Student: The target is thioredoxin from Gammaproteobacteria, a small redox protein. Its sequence is: MTKAAELIFDVDLEQFEEKVLIASKDTPILVDLWAEWCSPCLVIAPILKQLIEEYNGELKLAKVEVDEDENMKLAGRYQVRGFPTVLLIINGEETARFSGAKSLSFLRDFVEEHSGTSA

The starting design is a 92-residue minibinder: PAWLRRKLGVPVRALVEAGGRIYRAAATLEDDENGELRVRVQSRPIAIGTRATLRVLPDKDDDPDEPPIIFEAIVRPAPGEPPGVHILELLN

Backbone model:
Amino acid sequence: MTKAAELIFDVDLEQFEEKVLIASKDTPILVDLWAEWCSPCLVIAPILKQLIEEYNGELKLAKVEVDEDENMKLAGRYQVRGFPTVLLIINGEETARFSGAKSLSFLRDFVEEHSGTSA
Amino acid sequence: PAWLRRKLGVPVRALVEAGGRIYRAAATLEDDENGELRVRVQSRPIAIGTRATLRVLPDKDDDPDEPPIIFEAIVRPAPGEPPGVHILELLN
């Protein structure tokens, strides 16, 4: 699934405005703030991937590894205190968030409720 | 002091040395309900009761001539939190 890589991408602090805030004007973007040492982050990652695949290009996932580069500053910018934290960005703005590992059914409901988009 | 208050609630990258191991972590300086300062850490699980050294990792904006921020602490559980979240009880 080579097209899934364009829908799911890594982003750092310098790229965040262009790849997330500006891009979210066209398509809702989930931002996954995560770390390798965070076990629940590793649990939700494949579930988020599955969610993106269900949306057929109408939902994107930006992955922010907070323990790399200057990326912890993004967690600070959004007042994130624990991981994983997933932000829903629409038209350049955070519209909703959740923290902790969640089920696929939770994720479907979350996106539908806060974006109005169904898989 | 004022520097400490500006960092309250803002996560930073840190290293925790405990029990002969080094853990990469996110660390947040917090007030408890009594106004006492503590450090909340999320990392791979660290043995409770272990003496630890927390070192805050610098970022690009830090003055390279400023001394490193280092705390000595005891690893305590964080009630109601997953195993990877700990409270570091600071030592003198």

Where does it sit on the target?

Tutor: The site is mostly loops, with the target's aromatic W37 and F83, acidic E36 and D67 through E70, and basic R81. A target helix adds M72, K73, A75 and G76. Every structure here, and every gain, loss or tie, is computed rather than measured.

Student: Binder loop residue R44 rests against target W37. Is R44E predicted to strengthen or weaken binding?

Tutor: To weaken it greatly, and the mutant has no reliable docked position. The new negative charge may be unwelcome near target E36. The start remains the incumbent, meaning the best design so far, on which each mutant is built.

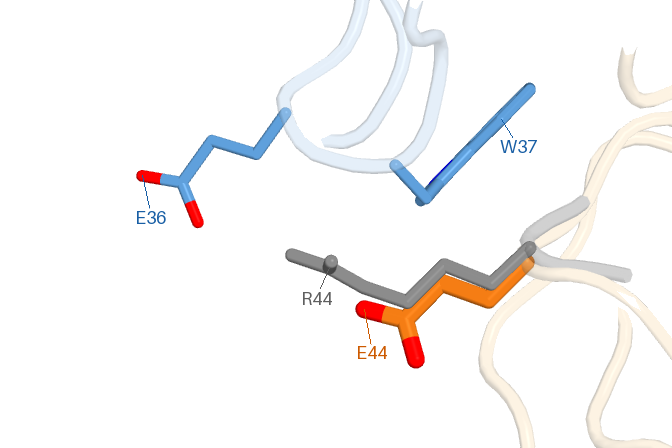
R44E overlaid on the earlier pose near target E36 and W37, with the old side chain gray, the new one orange and target residues blue. Here and below, any dashes link polar atoms that lie close in one sampled model; the text follows the consensus of the predictions, so the two can differ.

Student: Binder P11 lies against target M72, A75 and G76, binder A25 grazes target W37, and binder R40 hydrogen-bonds to the target's R81 backbone. Does P11K+A25V+R40N compromise predicted binding?

Tutor: Yes, severely, and no convincing complex emerges. Lysine may suit that nonpolar patch poorly, valine may crowd its surroundings, or asparagine may be too short for the hydrogen bond. The three effects can't be separated.

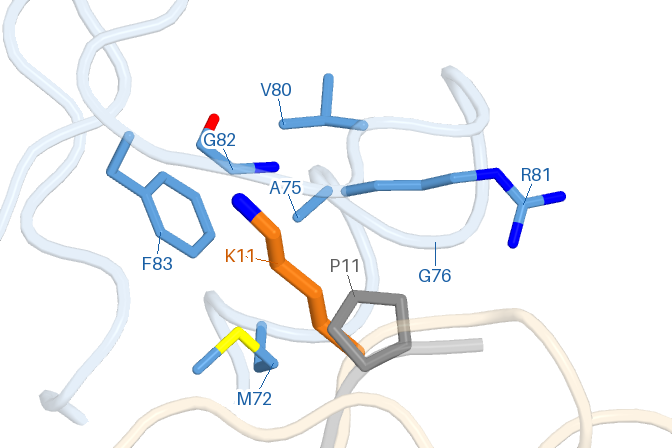
P11K overlaid on the earlier pose, with target M72, A75, G76 and F83.

Student: Binder R13 touches target D67 and M72 and hydrogen-bonds to the D67 backbone. Binder Q42 touches target W37 and F83 and hydrogen-bonds to the F83 backbone, while binder R44 also meets W37. How would you classify R13M+Q42F+R44H for predicted affinity?

Tutor: Strongly detrimental, with the binder's placement left uncertain. Neither methionine nor phenylalanine can replace those side-chain hydrogen bonds, which is a plausible cause, though no single edit can be blamed.

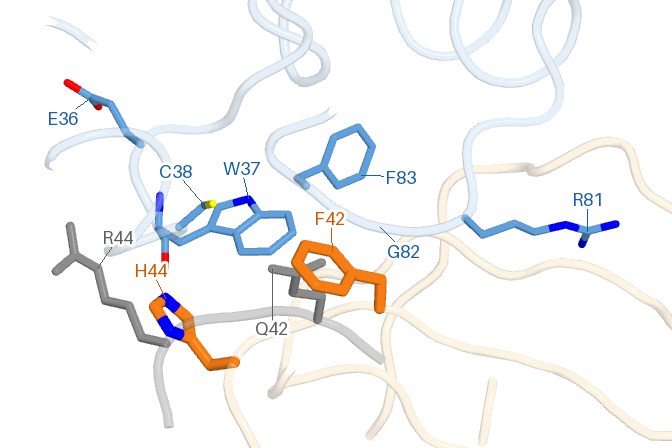
Q42F and R44H, with target W37, C38 and F83.

Student: Binder A25, on the second strand, only brushes target W37. Is A25F alone predicted to bind better, worse or the same?

Tutor: Much worse, with no dependable pose from which to read contacts. There may be too little room for a ring without disturbing the strand or its approach to the target.

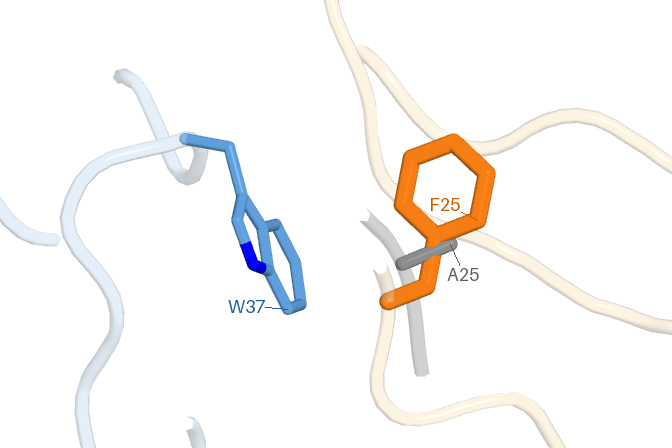
A25F overlaid on the earlier pose beside target W37.

Student: From the first strand, binder R13 reaches target M72 and D67, including that backbone hydrogen bond. Would R13Y make the binder better?

Tutor: Probably not; it looks worse in the prediction. Tyrosine still touches target D67 but loses the hydrogen bond and the M72 contact. A flexible, positive donor seems better suited to this acidic loop.

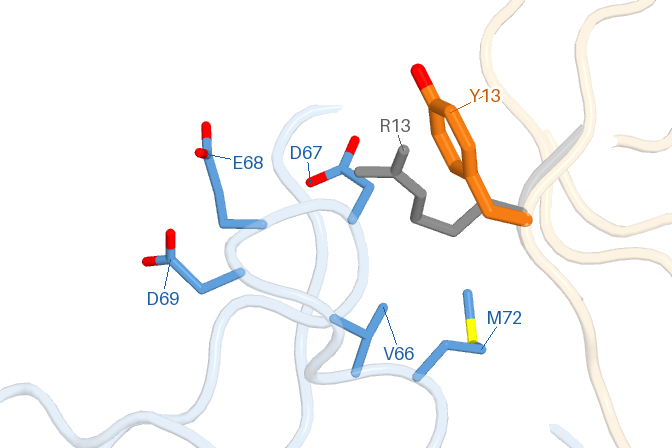
R13Y, with target D67, D69 and M72.

Student: Binder R38, on the third strand, has no consistent contact with the target. Is R38Q predicted to strengthen or weaken binding?

Tutor: To strengthen it, so R38Q joins the incumbent. Glutamine makes no lasting contact either, so the contacts don't explain the gain.

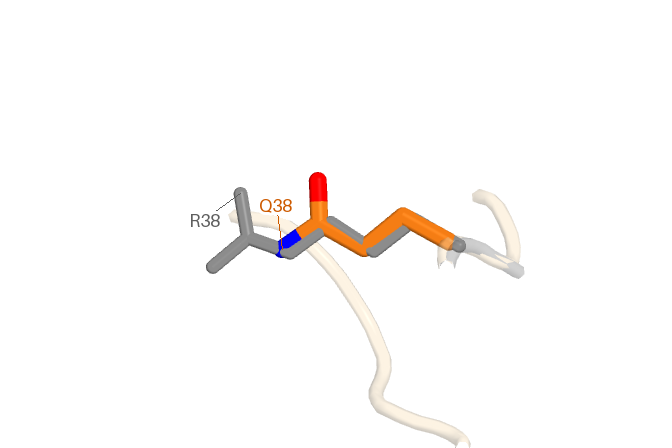
R38Q, with no target residue near enough to draw.

Student: Binder R24, on the second strand, forms a salt bridge with target D67. Does R24M compromise binding relative to the incumbent?

Tutor: Yes, it is predicted to. Methionine lies against target W37, but the salt bridge goes, as does the hydrogen bond from binder R13 to the target's D67 backbone. The two arginines may work together in holding this loop.

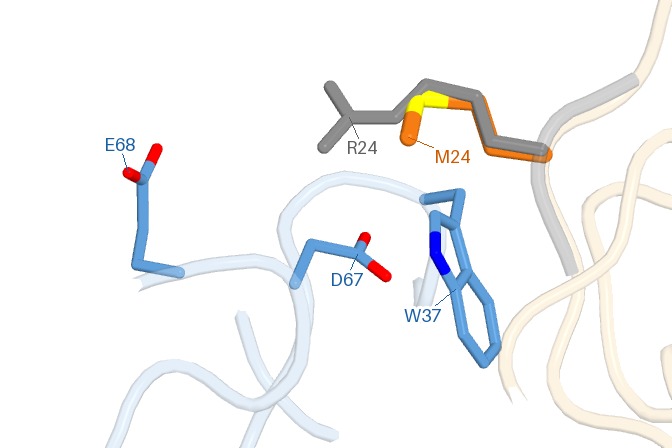
R24M, with target W37, D67 and E68.

Student: Binder P11 sits on the target helix and binder R44 on target W37. Binder K60 touches target E70 and hydrogen-bonds to it through its own backbone. Is the predicted effect of P11F+R44K+K60Y enhancing, neutral or detrimental?

Tutor: Detrimental. Binder F11 touches target M72 and V80 through F83, K44 keeps target W37, and Y60 meets target D69 and E70. The hydrogen bonds from binder positions 13 and 60 disappear, although binder D59 no longer sits close to the like-charged target E70. The bulky rings may shift the binder, but no edit is isolated.

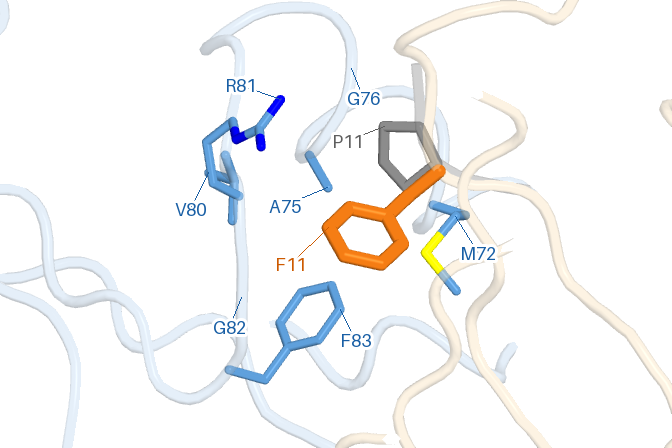
P11F, with target M72 and V80 through F83.

Student: Binder loop residue D59 touches target K73 and lies near the negative charge of target E70. Is D59E expected to bind better, worse or the same?

Tutor: About the same, so it isn't kept. Glutamate still touches target K73 and avoids the close approach to E70, which suggests that this repulsion costs little.

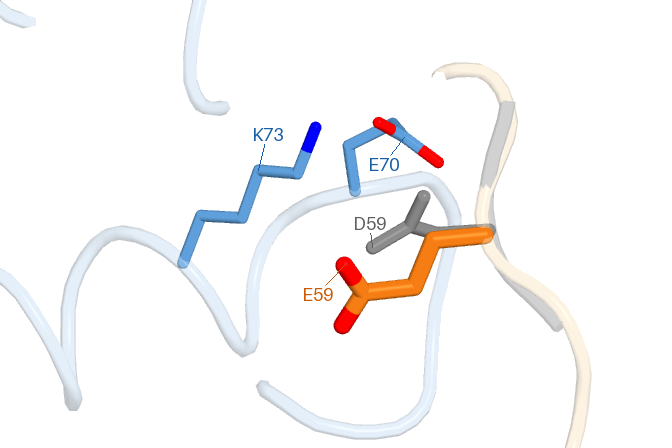
D59E, with target E70 and K73.

Student: Binder A26, on the second strand, nestles among target W37, M72 and F83. Would A26S improve the binder?

Tutor: Probably not; predicted binding is worse. Serine keeps target W37 and M72 but loses F83. A hydroxyl is probably costly to bury in such a hydrophobic spot.

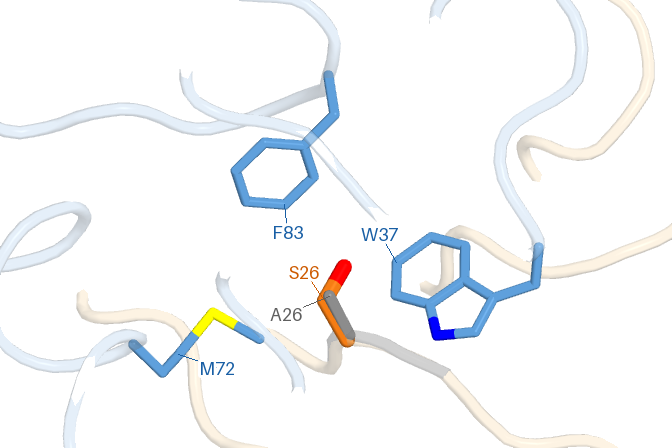
A26S, with target W37, M72 and F83.

Student: Binder D31, farther along that strand, makes no stable target contact. Is D31L predicted to strengthen or weaken binding?

Tutor: To strengthen it greatly, and the incumbent now carries D31L+R38Q. Leucine has no regular partner on the target either. An effect on the binder's fold or overall charge is possible, but the contacts offer no explanation.

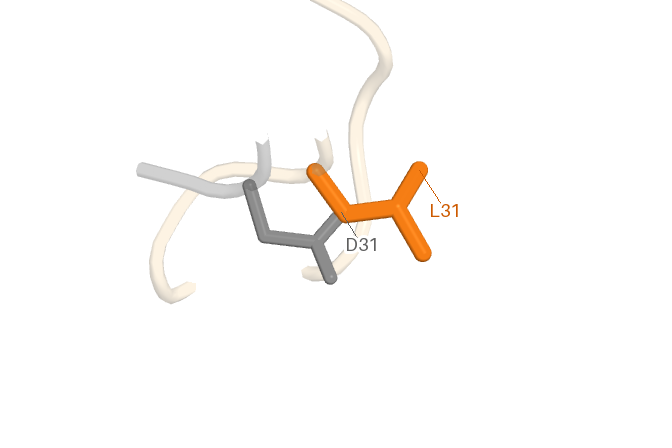
D31L, with no target residue within drawing range.

Student: Binder Q42, on the third strand, touches target W37 and F83 and hydrogen-bonds to the F83 backbone. Does Q42E compromise predicted binding?

Tutor: Yes, by a large margin. Glutamate retains those contacts and adds target G82, but binder R13 loses a salt bridge it has with target D67 in the incumbent. My inference is that a charge is harder to bury beside these rings than a neutral amide of similar shape.

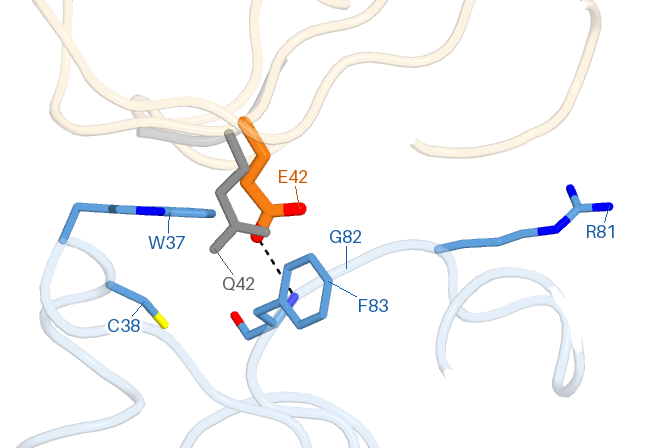
Q42E, with target W37, G82 and F83.

Student: Binder K7, in a loop, and T28, on the second strand, have no settled target contacts. Binder D59 touches target K73, near E70. How would you classify K7P+T28L+D59T for predicted affinity?

Tutor: Enhancing, and all three enter the incumbent. Binder L28 now meets target R81, while T59 keeps target K73 without the charge repulsion. Elsewhere, binder V10 gains target G76, P11 trades target G76 for F83, and R13 adds a hydrogen bond to the target's D69 backbone. Binder R40 loses its bond to target R81. The added packing may help, but the credit belongs to the set.

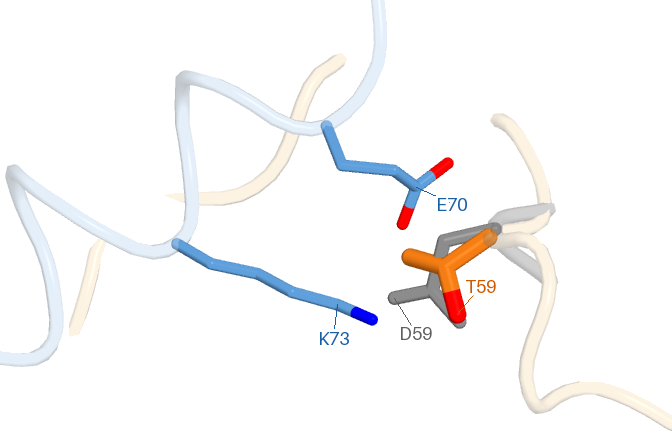
D59T, with target E70 and K73.

Student: Binder A25 now skims target W37 and D67. Is A25Y predicted to be better, worse or the same as the incumbent?

Tutor: Far worse, with no trustworthy bound arrangement. Together with A25F, this suggests that the position can't accommodate an aromatic ring.

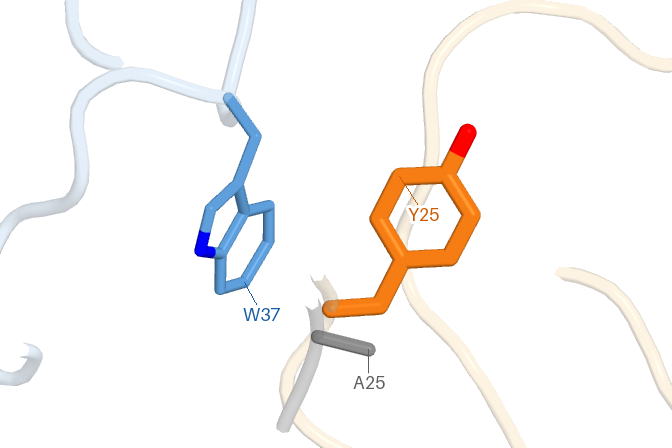
A25Y beside target W37.

Student: Binder loop residue S43 has only glancing contact with target W37. Would S43T make the binder better?

Tutor: Probably not; predicted binding looks unchanged, and serine stays. Threonine touches target W37 just as lightly, so its extra methyl seems to add little.

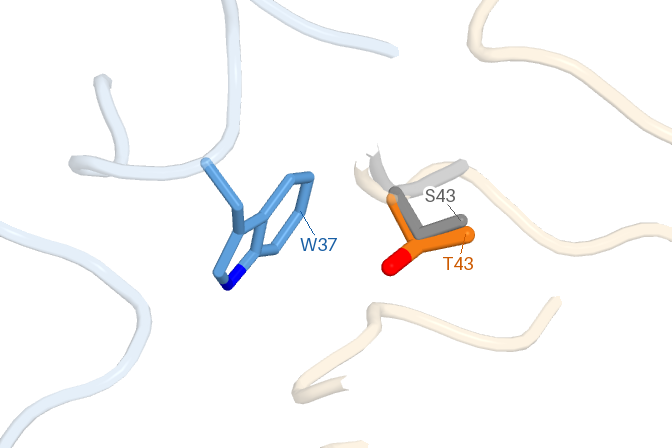
S43T beside target W37.

Student: Binder R44 still leans on target W37. Is R44A predicted to strengthen or weaken binding?

Tutor: Neither; predicted binding stays about the same, and the incumbent holds. Alanine forms a backbone-to-backbone hydrogen bond with target W37, while binder R24 leaves W37 for more contact with target D67. The arginine side chain at 44 thus appears dispensable, so R44E probably suffers from the acid it introduces.

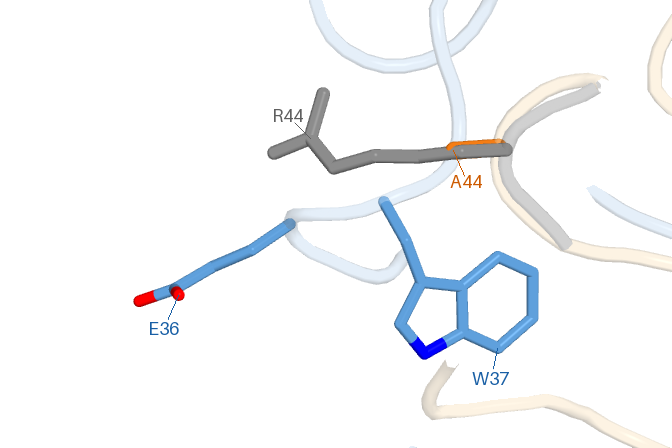
R44A, with target E36 and W37.

Student: Binder L28 lies against target R81. Does L28E compromise binding relative to the incumbent?

Tutor: Yes, in the prediction, even though glutamate keeps that contact and adds a salt bridge to it. Binder R40 regains its bond to the target's R81 backbone, but binder V10 loses target G76, and P11 slips from target F83 back to G76. An exposed salt bridge may not repay the lost packing.

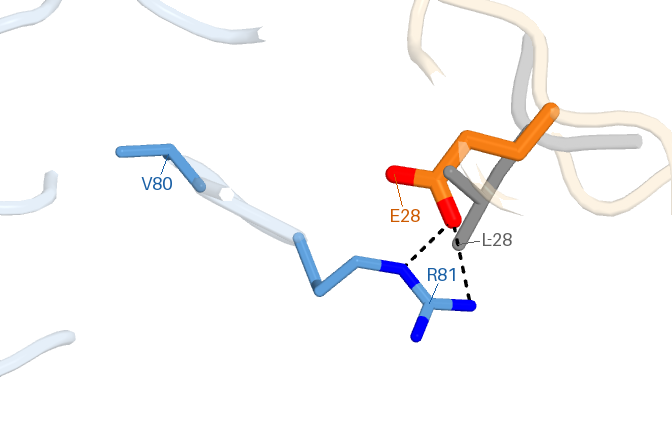
L28E, with target V80 and R81.

Student: Which design comes out best overall?

Tutor: The one carrying K7P+T28L+D31L+R38Q+D59T. It is predicted to bind far better than the start, with a confidently modelled interface. Its sequence is: PAWLRRPLGVPVRALVEAGGRIYRAAALLELDENGELQVRVQSRPIAIGTRATLRVLPTKDDDPDEPPIIFEAIVRPAPGEPPGVHILELLN

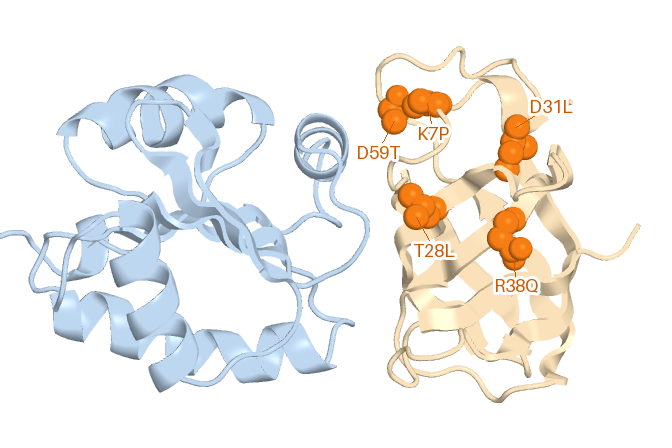
The whole final complex, with the target pale blue, the binder pale orange and the side chains that differ from the start as orange spheres.

Student: What does this target want from a binder?

Tutor: The predictions favor compact, uncharged side chains against target W37, M72 and F83. In the binder, that means proline at 11, alanine at 26, and glutamine at 42 to hydrogen-bond with the target's F83 backbone. Beside that patch, they favor arginines at binder 13 and 24, which form salt bridges with target D67 and reach the target's D69 backbone and E36, respectively.

At the rim, leucine is preferred to glutamate at binder 28, against target R81, which pairs with binder E30. Binder T59, K60 and D61 cover target E70 and K73. Away from the contacts, the predictions also favor leucine at binder 31 and glutamine at 38.

They argue against aromatic rings at binder 25, a hydroxyl at 26, replacing the arginine at 13 or 24, and glutamate at 28, 42 or 44.